The target was a bacterial iron-only hydrogenase system regulator.

Target sequence: MATTIAVIGIIVEDMSSTPKLNAILHEHRTKIVGRMGLPYRQRGVHVISIVIDAPTEEISALTDRVSELPGVHAKTAYSNVVTDG

Starting antibody Fv: VH: EVKLVESGGGLVQPGGSLRLACATSGFTFSDYYMSWVRQPPGKALEWLGFIRNKKFKETTEYSASVKGRFTISRDNSQSSLYLQMNTLRAEDSATYYCARSSTRLLLALDYWGQGTLVTVSA VL: DIVMTQSPSSLAVSAGEKVTMNCKSSQSVLDYDGKLPYLAWYQQKPGQSPKLLIYWGSYRHSGVPDRFTGSGSGTDFALTISSVQAEDLAVYYCKQNYDSQTFGGGTKLEIK

The two are predicted to dock like this:
């Protein structure tokens, strides 16, 4: 199955969503190849950047699930890099 | 000056209902999450639930001990928080506190009221 | 639910002594990247409502004396009072704010 490399940017404004966010990301842990987290205290948000290598459909579904949580905003930057499944 | 004042406590029979209020001043109430916490006499504190701010649609979450029996609501125009308590039991006897929290403090309760006593007995 | 266990349940010390009280959670209360604990400490003096002392595991709330220090990470947290004052007579509670918010059972501090 063909996969692609993408970056998912996540901004958390509602810190009560963190347990469910972490659980969703954990379900995809084998496809996440890197991550960065930054608690941006001055603006009251947490910023999470995820590098994921997965089928496009899985990346899109993950982005949608995360964005459904209260106070969680996600956008995905897709690359043109296609990888062998 | 941040100020929270609970009211509405009193004596109530088992199975009864009671509505507590928390009047607030000194901050922009609609920007904050608000919590209810209780303390039975001589016992530890117990968090009961919170209500989110206006931005996050004032949705609520409850502890398992009160879910289904207690309802948290707010009136942002009057800067007031409410706790509706139904189907009261003897174990609900406690001092009830309102407390302010925000997502900036990872939901820590930074200001508390003085509490109102609820006694459930025949 | 995350269970918060405080120890000791009570202690008595002389004014000027250093005390440390402990709080242990049944699971991690850190953010997923392991940096920021959803842990707060509260002080409740006799006949008074609780007062926030420490948030984010180690940050003092406004007006809290610097003799109060929060420390620890993961599941093991501590509150230290470097030189106990008579007015520190209180019950101290830890509380996790990570999931379904829960308090510990409290540590009662008495001054001999």
């Amino acid at each position: 199955m063909a996969t692609t490399i993408a970056v998912i940017g996540i901004i958390v404004e509602d810190m009560s969503s963190t347990p469910k966010l972490n659980a969703i990301l954990h379900e995809h842990r084998t496809k996440i190849v890197g991550r960065m987290g930054l608690p941006y205290r001055q603006r009251g948000v947490h910023v999470i950047s995820i590098v994921i290598d997965a089928p496009t459909e899985e990346i899109s579904a993950l982005t949608d699930r995360v964005s459904e949580l209260p106070g969680v905003h996600a956008k995905t930057a897709y690359s043109n890099v296609v990888t062998d499944g | 000056e941040v100020k929270l004042v609970e009211s509405g406590g009193g004596l109530v029979q088992p199975g009864g209902s009671l509505r507590l209020a928390c009047a607030t001043s000194g901050f922009t109430f609609s920007d904050y999450y608000m919590s209810w916490v209780r303390q039975p006499p001589g016992k530890a504190l117990e968090w009961l639930g919170f209500i989110r701010n206006k931005k996050f649609k004032e949705t609520t979450e409850y502890s398992a001990s009160v879910k289904g029996r207690f309802t948290i609501s707010r009136d942002n125009s009057q800067s007031s928080l409410y706790l509706q308590m139904n189907t009261l039991r003897a174990e609900d006897s406690a001092t009830y506190y309102c407390a302010r929290s925000s997502t900036r403090l990872l939901l820590a309760l930074d200001y508390w009221g003085q509490g109102t006593l609820v006694t459930v007995s025949a | 639910d995350i269970v918060m266990t405080q120890s000791p349940s009570s202690l008595a010390v002389s004014a000027g002594e250093k005390v440390t009280m402990n709080c242990k959670s049944s699971q991690s209360v850190l953010d997923y990247d392991g940096k920021l604990p959803y842990l707060a400490w509260y002080q409740q003096k006799p006949g008074q409502s609780p007062k926030l002392l420490i948030y984010w595991g180690s940050y003092r709330h406004s007006g809290v004396p610097d003799r109060f220090t929060g420390s620890g990470s993961g599941t093991d947290f501590a509150l230290t009072i470097s030189s106990v004052q008579a007015e520190d007579l209180a019950v101290y509670y830890c509380k996790q704010n990570y999931d379904s918010q829960t308090f510990g059972g409290g540590t009662k501090l008495e001054i001999k």

All structures and outcomes described here were predicted by computation, and none was measured.

With the first candidate, H:Y33K+L:Y38E, predicted association with the target deteriorated sharply. (H: and L: mark the binder's heavy and light chains, each numbered sequentially, and unprefixed residues are the target's.) H:Tyr33 in CDR-H1 had rested against Asp14 and hydrogen-bonded to it, while L:Tyr38 in CDR-L1 had covered Met15 and Thr18 and bonded to the latter. The candidate could not be placed reliably on the target. Charged side chains probably substituted poorly for one or both rings, even though lysine could in principle pair with Asp14.

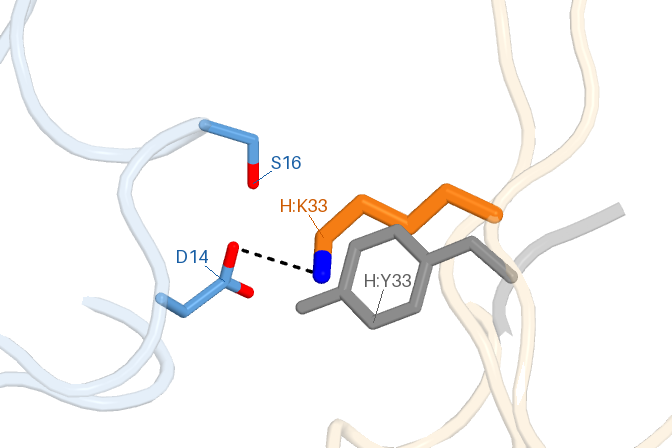
H:Y33K is shown with Asp14 and Ser16, the old side chain in gray, the new one in orange and target residues in blue. The close-ups each come from a single predicted structure, whose polar contacts are dashed; only those that persist from model to model count as bonds in the text.

Variant L:Y32T behaved in the model as a weaker binder than the parent sequence, still the starting design. In CDR-L1, L:Tyr32 had lain against Asn22 and Arg35 and hydrogen-bonded to the arginine. Threonine bonded to Asn22, touched Ile48 and held Arg35 through a backbone hydrogen bond, but no longer packed against it. The new contacts apparently could not replace a broad ring beside the arginine.

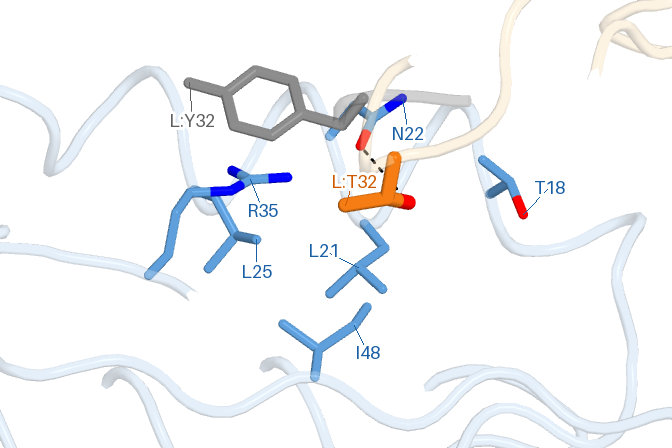
L:Y32T is shown with Asn22, Leu25, Arg35 and Ile48.

For L:D33L+L:L36N, predicted affinity stayed put, and neither CDR-L1 swap was kept. L:Asp33 had only grazed Gly37 and Leu38, whereas leucine settled along Arg35, Met36 and Gly37. Meanwhile, L:Asn36 gave up most of the contact that L:Leu36 had made with Pro39. A gain in nonpolar packing at one position may have offset a loss at the other.

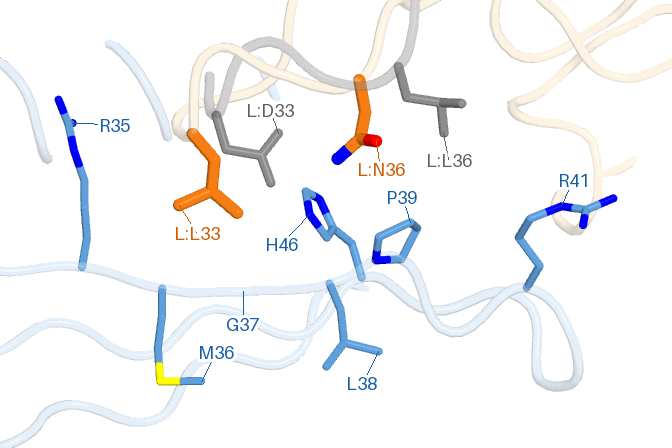
L:D33L+L:L36N is shown with the target stretch from Arg35 to Pro39.

With H:L106K+H:L107G, the binder's modelled hold loosened drastically. In CDR-H3, H:Leu106 had leaned on Met15 and H:Leu107 on Ser16, and without them no dependable binding arrangement emerged. Lysine may have brought a charge to a nonpolar contact, while glycine removed a side chain and probably made the loop more flexible.

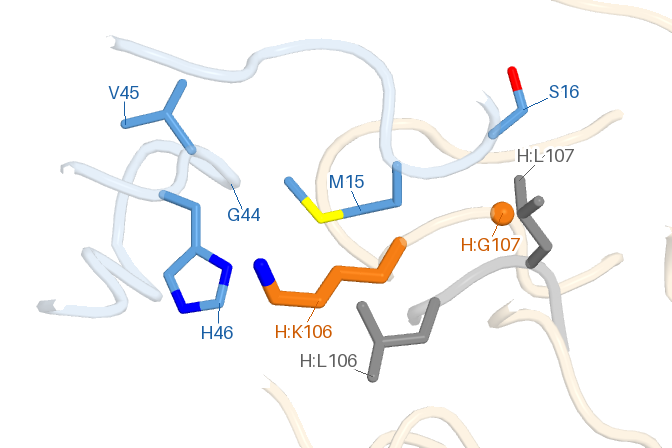
H:L106K+H:L107G is shown with Met15, Ser16, Gly44 and His46.

With H:T103Q+L:L36M, predicted association improved, and this candidate became the parent sequence. In CDR-H3, H:Thr103 had bonded to the backbone of Glu13 and touched Met15, while the longer glutamine bonded to the backbone of Met15. The flexible L:Met36 kept leucine's contact with Pro39 and also reached His46. Elsewhere, H:Leu107 met Met15 and L:Asp33 bonded to the Gly37 backbone, although L:Tyr59 lost its hydrogen bond to Arg41. Extra reach plausibly helped, but neither swap was tested alone.

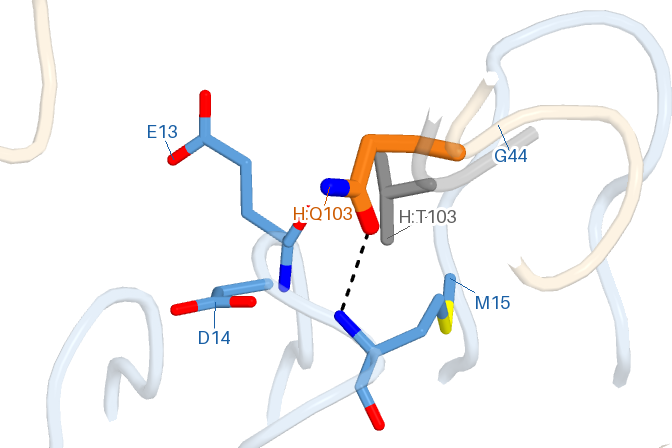
H:T103Q is shown with Glu13, Asp14, Met15 and Gly44.

Variant H:Y33E+L:Y32L was predicted to be a badly compromised binder relative to the new parent sequence. H:Glu33 lost the tyrosine's packing and hydrogen bond with Asp14 and found no lasting partner, as might be expected of one acid near another. L:Leu32 kept a backbone bond to Arg35 and contact with Asn22, but traded the ring's packing against Leu25 and Arg35 for Leu21 and Ile48. Either change could have contributed.

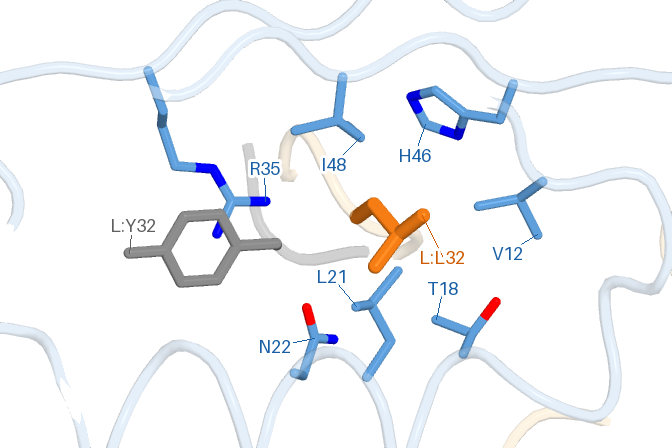
L:Y32L is shown with Leu21, Asn22, Arg35 and Ile48.

For L:D33N+L:Y98H, computed affinity fell steeply. The neutral L:Asn33 lay against Met36 and Gly37 without aspartate's hydrogen bond to the Gly37 backbone, and L:Lys35 lost its bond there too. In CDR-L3, L:His98 still bonded to Asn22 but lacked the tyrosine's packing against Thr18 and Pro19. The cost probably came from poorer anchoring on the target strand, less cover over the helix, or both.

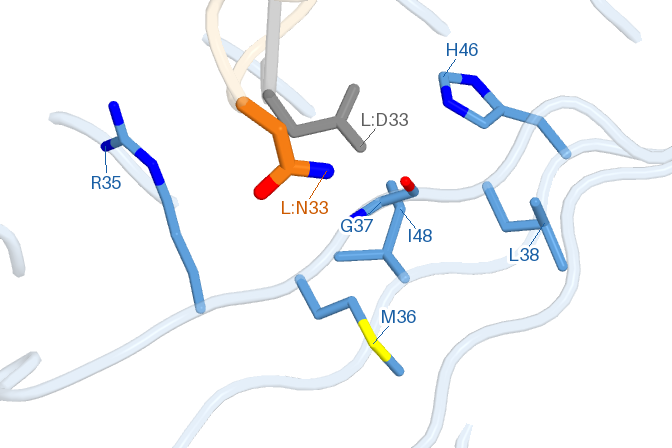
L:D33N is shown with Arg35, Met36, Gly37 and His46.

With L:Y32L+L:Y98K, the predicted hold on the target slackened severely. L:Tyr32 had covered Asn22, Leu25 and Arg35, while L:Tyr98 had covered Thr18 and Pro19 and bonded to Asn22. The new complex was too uncertain for its contacts to be read. Removing both rings likely took away much of the surface that fitted this helix.

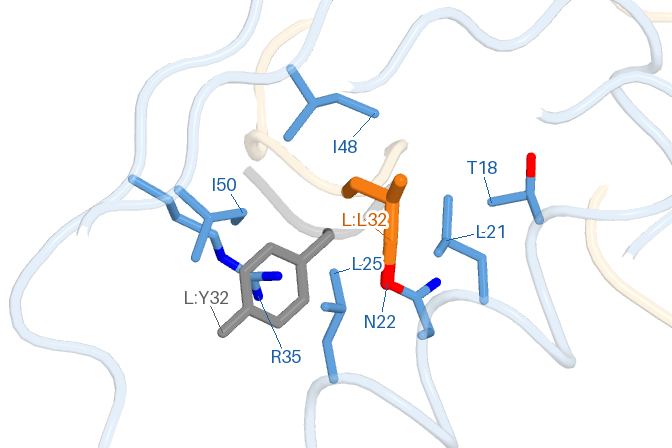
L:Y32L is shown with Thr18, Asn22, Leu25 and Arg35.

Variant H:Y33F+L:Y38F behaved computationally as an improved binder and became the parent sequence. Losing the hydroxyls removed the hydrogen bonds to Asp14 and Thr18, yet H:Phe33 stayed against Asp14 and L:Phe38 against Met15 and Thr18. H:Gln103 also gained contact with Asp14. Set beside the earlier charged swaps, this suggested that the rings mattered more than their hydroxyls. Burying a hydroxyl costs it contact with water, which a hydrogen bond does not always repay.

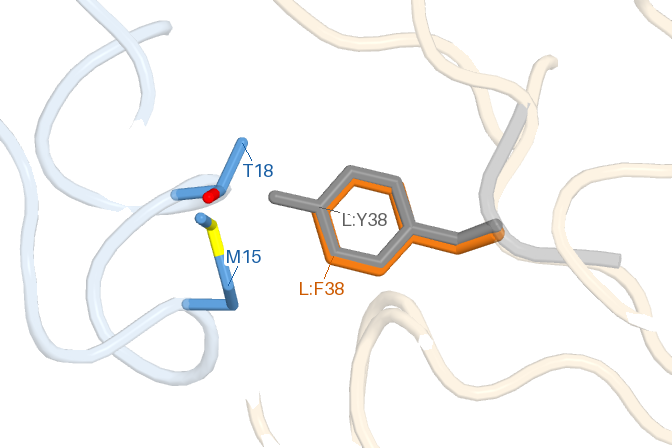
L:Y38F is shown with Met15 and Thr18.

For H:S101V, expected affinity was about the same, and the serine was retained. Neither serine nor valine at this CDR-H3 position engaged the target consistently, which probably explained the tolerance. H:Gln103 picked up a hydrogen bond to Asp14 without evident benefit.

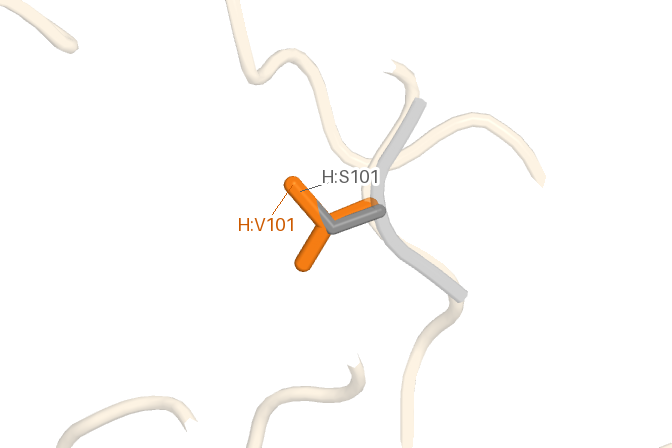
H:S101V is shown with no target residue near enough to draw.

With H:F50W+L:Y98F, the modelled hold was essentially unchanged, and the parent sequence stood. In CDR-H2, the larger H:Trp50 rested on Ser16 as phenylalanine had. L:Phe98 lost the hydrogen bond to Asn22 but kept the packing against Thr18 and Pro19. Histidine had done the reverse in a much poorer candidate, hinting that packing was this position's main job, although both candidates carried another swap.

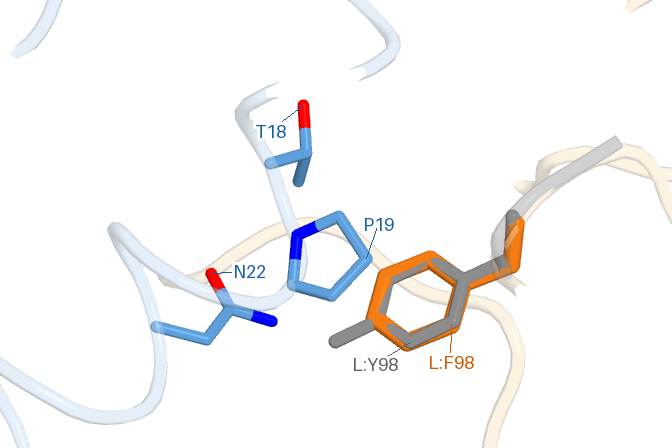
L:Y98F is shown with Thr18, Pro19 and Asn22.

With H:Q103P+L:W56Y, predicted association worsened greatly. H:Gln103 had run along Glu13, Asp14 and Met15 and bonded to the Met15 backbone. Proline, which cannot donate a hydrogen bond and constrains a loop, scarcely reached that stretch. In CDR-L2, L:Tyr56 kept tryptophan's contact with Arg41 but not with Pro39. L:Lys35 also lost its Gly37 bond and Pro39 contact, and L:Tyr55 its bond to Arg41, so the disturbance appeared to spread.

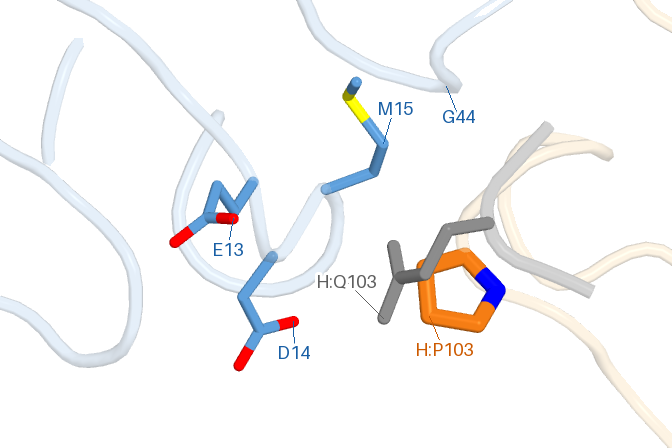
H:Q103P is shown with Glu13, Asp14, Met15 and Gly44.

Variant L:Y59D emerged as a stronger predicted binder and became the parent sequence. L:Tyr59 in CDR-L2 had by then only leaned against Arg41, whereas aspartate formed a salt bridge with it. L:Tyr55 lost its hydrogen bond to the same arginine, but the pairing of opposite charges apparently outweighed that. Because the swap came alone, the gain could be assigned to it.

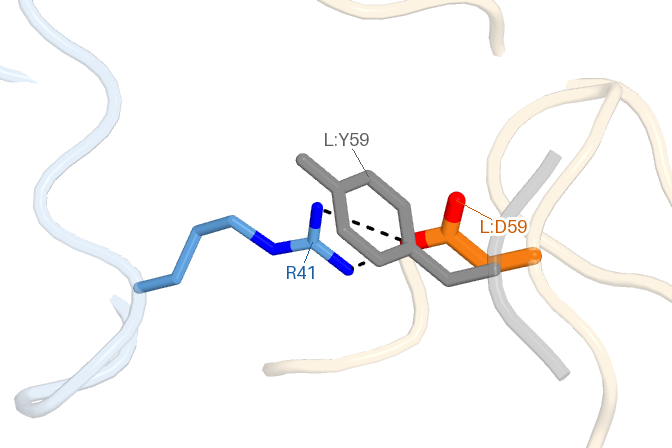
L:Y59D is shown with Arg41.

For H:F33Y+H:F56I, computed affinity held roughly level, and neither swap was carried forward. Restoring H:Tyr33 restored its hydrogen bond to Asp14. In CDR-H2, H:Ile56 kept phenylalanine's contact with Glu13 but exchanged Asp14 and Gly71 for Pro70. H:Lys55 and H:Gln103 gained packing against Glu13, while L:Asp31 lost its bond to His46 and L:Tyr32 its contact with Leu25. These shifts may have balanced out.

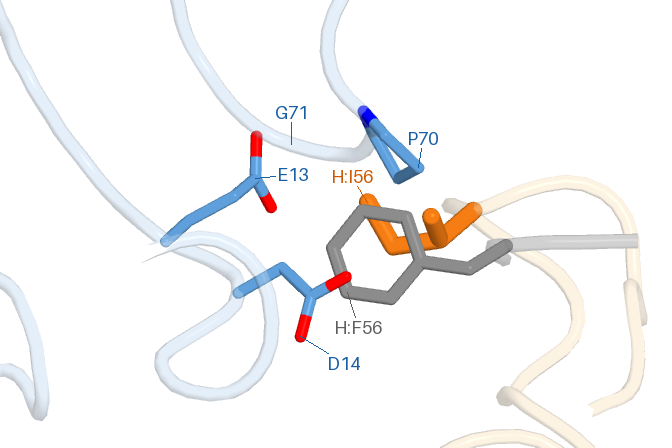
H:F56I is shown with Glu13, Asp14, Pro70 and Gly71.

With L:Y32K+L:K35W, the predicted hold loosened, and the parent sequence remained. L:Lys32 kept none of the tyrosine's contacts with Asn22, Leu25 and Arg35, perhaps because the arginine repelled it. The bulky L:Trp35 merely brushed Gly37, where lysine had bonded to the backbone and also reached Pro39. Neighbouring CDR-L1 residues lost contacts with His46 as well.

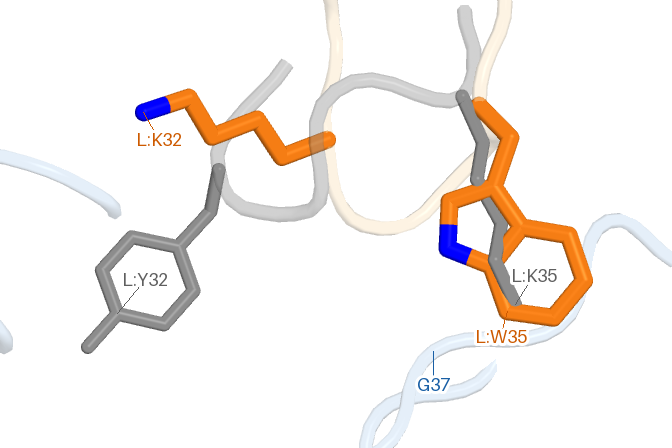
L:Y32K+L:K35W is shown with Gly37, the old binder overlaid on the new pose.

The best design overall carried H:Y33F+H:T103Q+L:L36M+L:Y38F+L:Y59D. It was predicted to bind far better than the starting design, and its interface was modelled with confidence.

Final sequence: VH: EVKLVESGGGLVQPGGSLRLACATSGFTFSDYFMSWVRQPPGKALEWLGFIRNKKFKETTEYSASVKGRFTISRDNSQSSLYLQMNTLRAEDSATYYCARSSQRLLLALDYWGQGTLVTVSA VL: DIVMTQSPSSLAVSAGEKVTMNCKSSQSVLDYDGKMPFLAWYQQKPGQSPKLLIYWGSDRHSGVPDRFTGSGSGTDFALTISSVQAEDLAVYYCKQNYDSQTFGGGTKLEIK

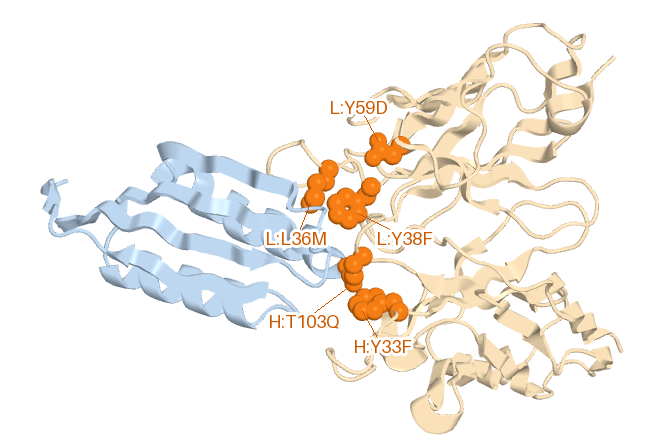
The whole final complex is shown with the target in pale blue, the binder in pale orange and side chains that differ from the start as orange spheres.

Taken together, the predictions favored aromatic cover from Asp14 to Leu25: rings at H:33 and L:38, tyrosine at L:32, and tyrosine or phenylalanine at L:98. Around Met15 and Ser16, the preferred design kept H:Leu106 and H:Leu107, with H:Gln103 reaching the target backbone. Around Gly37, Pro39 and His46, it used L:Asp33 and L:Lys35 for hydrogen bonds and L:Met36 and L:Trp56 for packing.

The models also favored complementary charges, most clearly an aspartate at L:59 facing Arg41. L:Asp33 paired with Arg35, while H:Arg52 and H:Lys55, which were never varied, paired with Asp14 and Glu13. Positions H:50, H:56 and H:101 appeared to tolerate the nonpolar alternatives tried. The predictions argued against replacing L:Tyr32 with a nonaromatic residue and, on the less direct evidence of paired swaps, against putting charges in place of the central rings, stripping the CDR-H3 leucines, placing proline at H:103 or giving up the bonds to the Gly37 backbone.